Student: Which surface of the target does this minibinder cover?

Tutor: The target is a phosphoesterase from Bacillota. The binder covers an exposed strand, nearby charged loops, and a helix bearing aromatic and aliphatic side chains. All structures and outcomes here are computed, not measured.

Student: The target sequence is: MRIGITGDTHGSAQAIRRILQQTPPIELWLHTGDYAADANRLHDATGIKTVRVRGNCDLLDDGSKFDEYLEIEGYKIWLTHGHRYIERNVQADLGYWAKQLGQDIVVFGHTHVPMAEYYAETLLVNPGSPSRPRGGSEPCFAVLTLQAGQTPQVEFFKV

The starting binder, our first reference, is: MARFDGLSESEALAFVRRELRRRAPGMSLNEKYAIEDFVLQQVSPSGNPYIQRRGIRTIEDLRRRLDRFVAAHEERRRQ

Structure prediction before any mutation:
């Protein structure tokens, strides 16, 4: 199953259009927040189911939750912006909470810096930002490929 | 409806708050909120087929999860 991941889109319609120009076929979109409402553009343009969370800049209550918990191909996925859990070290703080919450994969945002790495047995995925990249990163998004019994694969696409 | 395995959000929160106060009185407010938010999301599953199904349905499910949270909290305090 191919899962498109973006976040920290910050109201940029252009960023969403660029994502849709570069993306391979996707079966589900995940949006990490900032702004959760930008996920509506993904759904409106594609008809593809979209799951989203609130970021630290999402001040209006539109019914989006701060955390969502998915199960896909036997993998437990924690979708979070991350801002409520990151205190001193991104990997260690998210790895600690993923273990407590019993999650295999953390899909998060907030830093605007792409990441695809393991902390212990937990895969940490950040799509970066397609509109406001930080840390010298390029504007990008991620695709997570999951299949039961196979190692998760993460690929980044420049926009 | 009077179902014996119908765990409401308010029942789950009351149980969590009571057990954390009793078993982990030194737990930070932020840690308590994170546990409460997770429990609420697991008690009220979405109609979305990709959302985790029925993570916590009964008081027994909730006790089992809280045992893990309390154990992890105690382990961290000992370090």
């Amino acid at each position: 199953m191919r899962i498109g991941i973006t976040g920290d889109t910050h109201g940029s319609a252009q960023a969403i259009r660029r994502i849709l120009q570069q993306t391979p076929p996707i079966e589900l979109w995940l949006h990490t927040g900032d702004y959760a409402a930008d996920a509506n553009r993904l759904h409106d343009a594609t008809g593809i189911k979209t799951v989203r969370v609130r970021g630290n800049c999402d001040l209006l209550d539109d019914g989006s939750k701060f955390d969502e918990y998915l199960e896909i191909e036997g993998y437990k996925i924690w979708l979070t912006h991350g801002h409520r859990y990151i205190e001193r070290n991104v990997q260690a703080d998210l790895g600690y909470w993923a273990k407590q919450l019993g999650q295999d994969i953390v899909v998060f945002g907030h830093t605007h810096v792409p990441m695809a790495e393991y902390y212990a047995e937990t895969l940490l995925v950040n799509p970066g930002s397609p509109s406001r990249p930080r840390g010298g990163s390029e504007p990008c998004f991620a695709v997570l490929t999951l299949q039961a019994g196979q190692t998760p694969q993460v690929e980044f696409f420049k926009v | 409806m009077a179902r014996f395995d119908g765990l409401s959000e308010s029942e789950a929160l009351a149980f969590v708050r009571r057990e954390l106060r009793r078993r982990a009185p030194g737990m930070s407010l932020n840690e308590k909120y994170a546990i409460e938010d997770f429990v609420l999301q697991q008690v009220s599953p979405s109609g979305n087929p990709y959302i985790q199904r029925r993570g916590i349905r009964t008081i027994e499910d909730l006790r089992r999860r809280l045992d893990r949270f309390v154990a992890a909290h105690e382990e961290r305090r000992r370090q």

What happens with binder mutations Gln52 to Asp, Arg65 to Glu and Arg76 to Met?

Tutor: The design is predicted to bind far worse. In the reference, loop residue Gln52 pairs backbones with target Tyr69 and hydrogen-bonds to Gln103 and the Leu70 backbone. On binder helix 3, Arg65 bonds to the target's Leu101 backbone and Arg76 rests against its Tyr96. The mutant cannot be placed reliably, so its contacts are unknown.

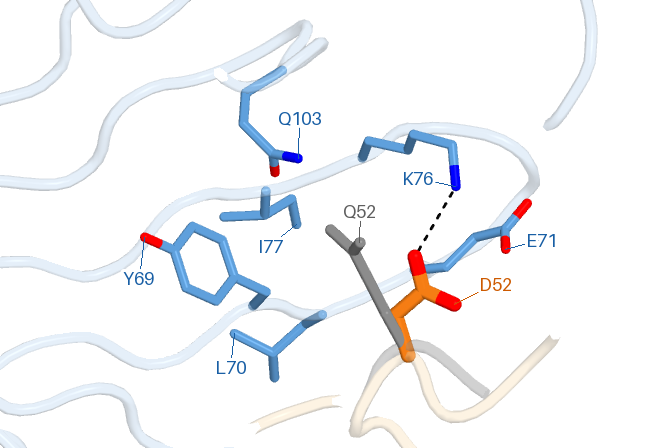
Gln52 to Asp near target Tyr69, Leu70 and Gln103, with the old side chain gray, the new orange and target residues blue. These views use one predicted model apiece and draw its polar contacts as dashes; the text counts only contacts that most of the models share.

Student: What about Gln41 to Ile with Tyr50 to Trp?

Tutor: It is inferior by the score. Gln41, on helix 2, hydrogen-bonds to the target's Asp67 backbone, which an isoleucine side chain cannot do. Loop residue Tyr50 lies against target Met1, Leu28, Lys49 and Ile72. The new arrangement is uncertain, so tryptophan's fit remains open.

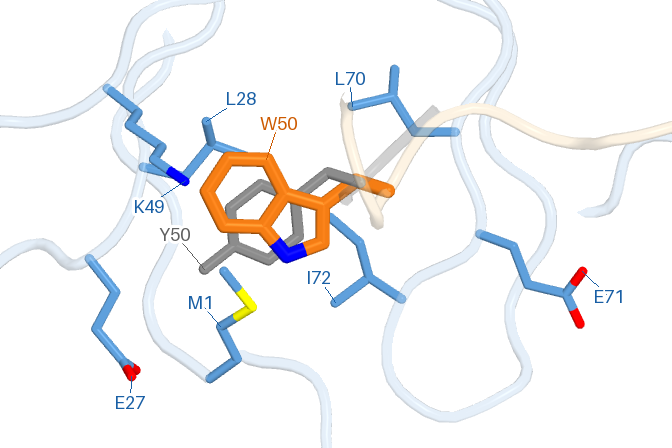
Tyr50 to Trp beside target Met1, Leu28 and Ile72.

Student: And Ala34 to Val with Asp37 to Ser?

Tutor: This is predicted to bind better and becomes the reference. On helix 2, Ala34 touches only target Trp97, while valine also reaches Tyr85 and Leu101. Serine trades a salt bridge with target Arg84 for a hydrogen bond to Asp67. Fuller hydrophobic packing and a neutral partner for that acid may both help.

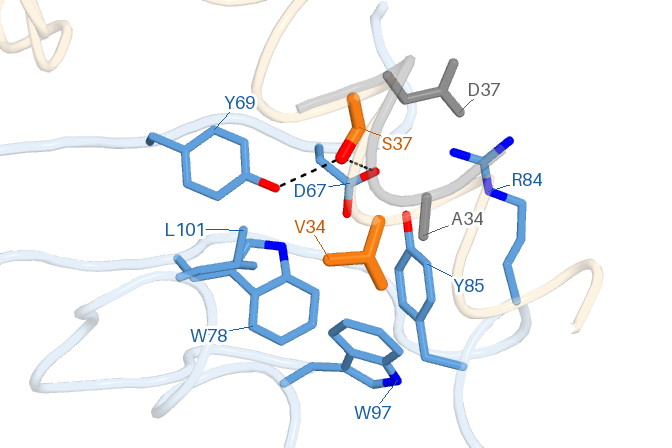
Ala34 to Val and Asp37 to Ser among target Asp67, Arg84, Tyr85, Trp97 and Leu101.

Student: How do Tyr50 to Arg and Arg54 to Glu fare?

Tutor: About level by the score, so neither is kept. Arg50 loses target Leu28 and Leu70 but retains Met1, Ile72 and the backbone pairing with Glu71, which may be enough. Loop position 54 only grazes the target either way.

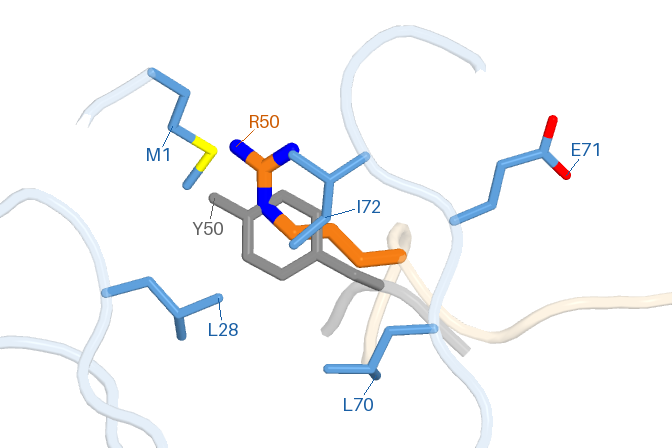
Tyr50 to Arg near target Met1, Glu71 and Ile72.

Student: What of Gln52 to Val with Arg76 to Trp?

Tutor: Predicted binding is far worse, with no dependable placement. Valine cannot reproduce glutamine's side-chain hydrogen bonds to the target, a plausible cost, though replacing Arg76 beside target Tyr96 could also matter.

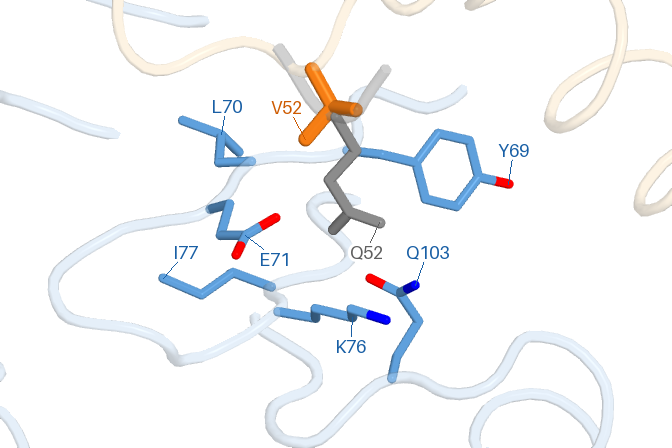
Gln52 to Val beside target Leu70, Ile77 and Gln103.

Student: And Asn30 to Trp with Gln52 to Tyr?

Tutor: That pair is inferior by the score. Asn30, on helix 2, hydrogen-bonds to the target's Arg84 backbone. Bulky rings may disrupt the polar contacts at both sites, but the modelled complex is too uncertain to tell.

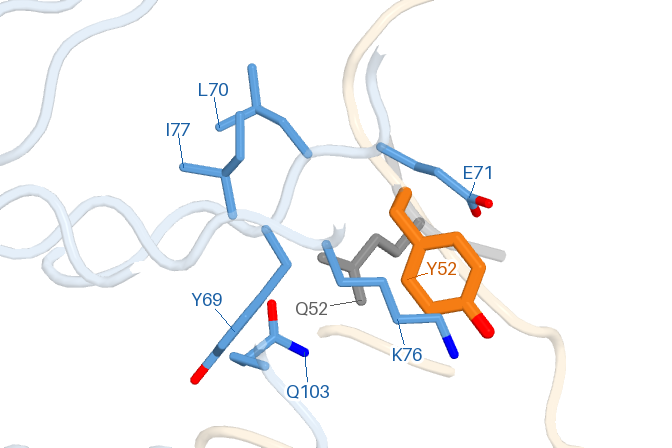
Gln52 to Tyr near target Tyr69, Leu70 and Gln103.

Student: Suppose we combine Tyr50 to Ile, Ala72 to Leu and Arg76 to Ile?

Tutor: The design is predicted to bind far worse. In the reference, Tyr50 covers the hydrophobic patch around target Leu28, while Ala72 and Arg76 meet target Gln100 and Tyr96. No trustworthy arrangement emerges, and no single mutation can be blamed.

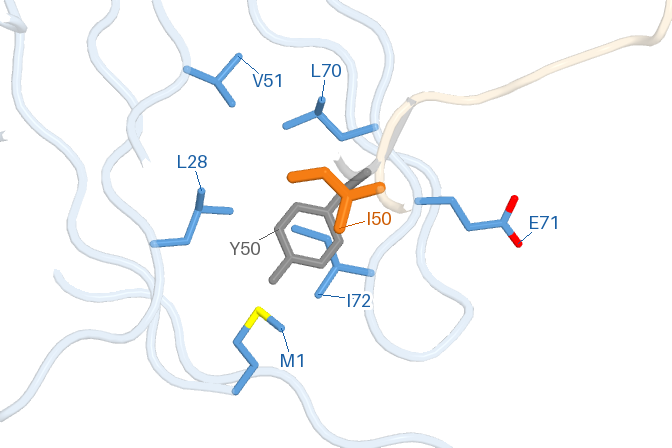
Tyr50 to Ile beside target Met1, Leu28 and Ile72.

Student: What do Leu7 to Ile and Asn30 to Ser do?

Tutor: They give a superior design by the score, and both are kept. Ser30 preserves the bond to the target's Arg84 backbone, touches its Tyr85 and adds a hydrogen bond to its Glu87. Loop position 7 has no lasting target contact, so serine is the likelier contributor, though it is not tested alone.

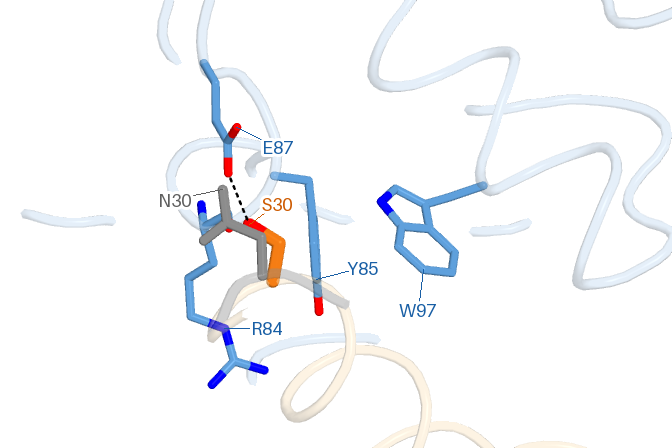
Asn30 to Ser with target Arg84, Tyr85 and Glu87.

Student: And Val16 to Ala, Arg53 to Pro and Arg65 to Leu?

Tutor: Predicted binding improves, making this the reference. None of the old residues steadily touches the target at this stage, and of the new ones only Pro53 brushes it, at Glu71. Elsewhere, binder Val34 gains target Trp78, and binder Ile35 gains Trp97. Proline might stiffen the loop next to Gln52, but that is conjecture.

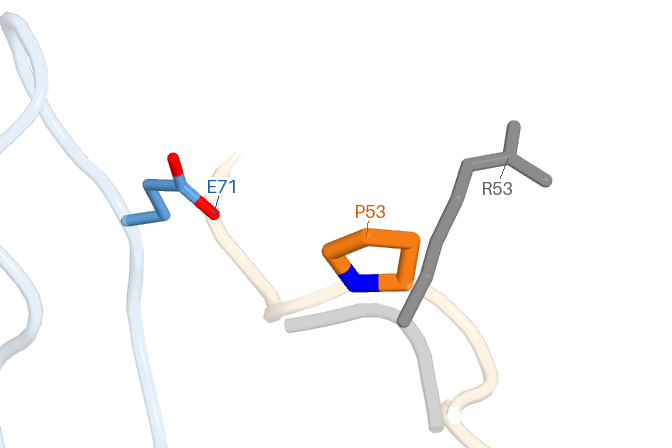
Arg53 to Pro near target Glu71.

Student: How about Tyr33 to Phe with Ile51 to Met?

Tutor: The score is essentially unchanged, and the reference stays. On helix 2, Phe33 keeps target Arg84 and adds Tyr85. In the loop, Met51 gives up isoleucine's packing against target Glu68 and just skims Tyr69. Gain and loss may cancel.

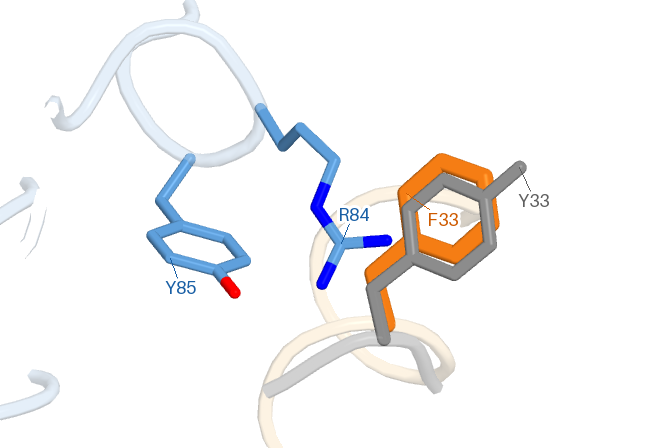
Tyr33 to Phe beside target Arg84 and Tyr85.

Student: What does Ser37 to Tyr do alone?

Tutor: It is predicted to bind worse. The ring reaches target Phe66 and Arg84, but the hydrogen bond to Asp67 disappears, and binder Tyr33 loses its contact with that arginine. The site seems to suit a small hydroxyl side chain.

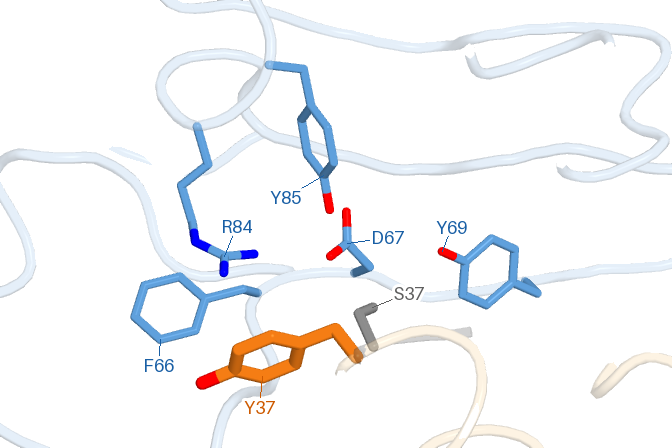
Ser37 to Tyr among target Phe66, Asp67 and Arg84.

Student: And Phe38 to Met with Gln52 to Tyr?

Tutor: By the score, it is far inferior. Met38, on helix 2, keeps phenylalanine's target partners, Tyr69 and Leu101. Tyr52 still bonds to target Gln103 but loses the hydrogen bonds to the Tyr69 and Leu70 backbones. A looser hold on that strand would fit the other Gln52 designs, though each has accompanying mutations.

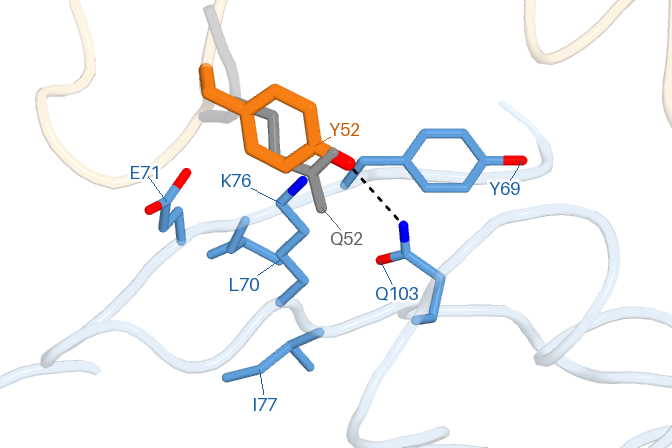
Gln52 to Tyr against target Tyr69, Leu70, Glu71 and Gln103.

Student: What about Leu40 to Ala?

Tutor: The design is predicted to bind better, so alanine is carried forward. Neither residue at this helix 2 position makes a persistent target contact, and the contacts do not explain the gain.

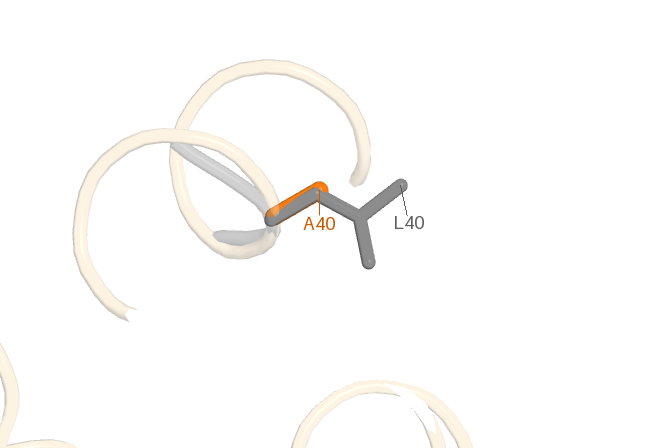
Leu40 to Ala, with no target residue near enough to draw.

Student: And returning Ser37 to Asp?

Tutor: That alone makes predicted binding far worse. Serine hydrogen-bonds to target Asp67 and Tyr69. Aspartate restores the salt bridge with target Arg84 but puts negative charge beside Asp67, and binder Ser30 loses its hydrogen bonds. Repulsion and lost bonds probably outweigh the bridge.

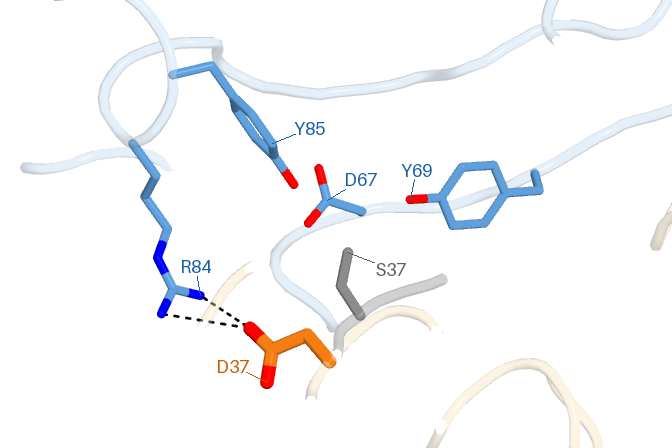
Ser37 to Asp near target Asp67, Tyr69 and Arg84.

Student: What if Ala16 to Ile accompanies Ser37 to Asp?

Tutor: The result is far inferior by the score. Position 16, on helix 1, stays off the interface, while Asp37 again bridges to target Arg84 and sits close to Asp67. The same charge conflict is the likely cause.

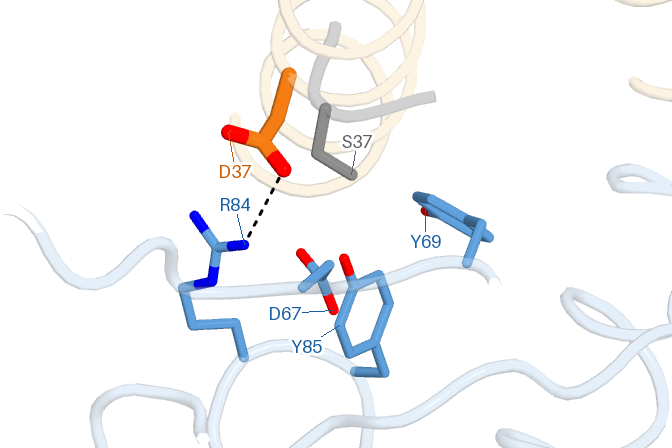
Ser37 to Asp with target Asp67, Arg84 and Tyr85.

Student: How do Val34 to Pro, Phe38 to Trp and Leu65 to Ala fare?

Tutor: Together they are predicted to bind far worse. Pro34 loses target Trp78 and Leu101, and Trp38 loses target Tyr69. Position 65 has no stable target contact before or after. Thinner packing may be responsible, and proline may also distort helix 2.

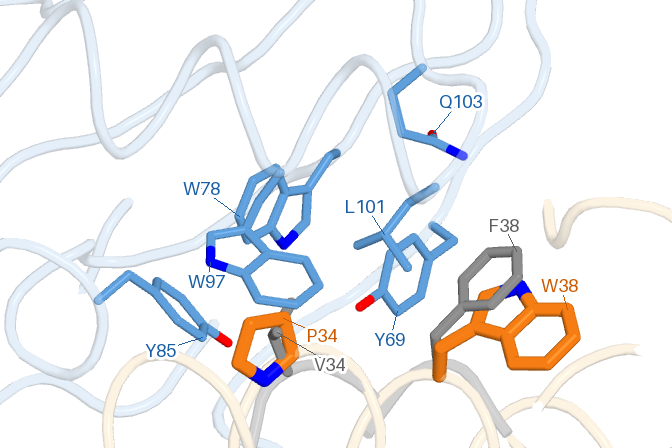
Val34 to Pro and Phe38 to Trp among target Tyr69, Trp78, Trp97 and Leu101.

Student: And Val34 to Ile with Pro53 to Asn?

Tutor: This is far inferior by the score. Ile34 keeps all of valine's target partners, while Asn53 loses a faint touch on target Glu71. Binder Ile51 and Ala72 also lose target Glu68 and Tyr96, respectively. These changes hardly explain so large a drop, though crowding or a floppier loop might.

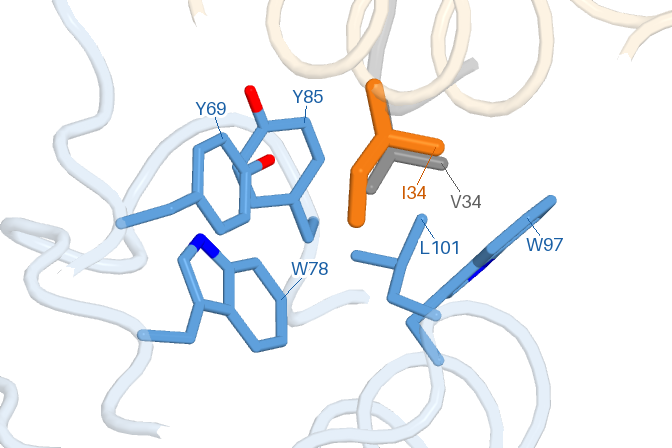
Val34 to Ile beside target Trp78, Tyr85, Trp97 and Leu101.

Student: Which design is best overall?

Tutor: The reference reached with Leu40 to Ala, which also carries Ile7, Ala16, Ser30, Val34, Ser37, Pro53 and Leu65. It is predicted to bind far better than the start, with a confidently modelled interface. Its sequence is: MARFDGISESEALAFARRELRRRAPGMSLSEKYVIESFVAQQVSPSGNPYIQPRGIRTIEDLRRLLDRFVAAHEERRRQ

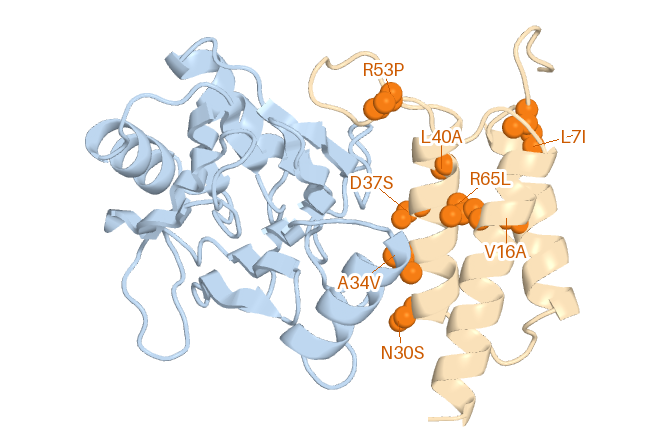
The final complex, with the target pale blue, the binder pale orange and side chains that differ from the start as orange spheres.

Student: So what does this target want from a binder?

Tutor: On helix 2, the predictions favor a compact hydrophobic Val34 against target Trp78, Tyr85, Trp97 and Leu101, with binder Phe38 packed alongside. They favor small, neutral hydrogen-bonding residues nearby: Ser30 facing target Arg84 and Glu87, and Ser37 facing target Asp67 and Tyr69.

In the loop, they favor Gln52 for its hydrogen bonds along the target strand, and Tyr50 over the neighboring hydrophobic patch, where arginine also appears tolerated. On helix 3, the best design keeps Phe69, Ala72 and Arg76 against the target helix.

The clearest things to avoid are aspartate or tyrosine at 37. Designs replacing Gln52, Phe38, Val34 or Arg76 also have worse predicted binding, although that evidence comes only from combined mutations.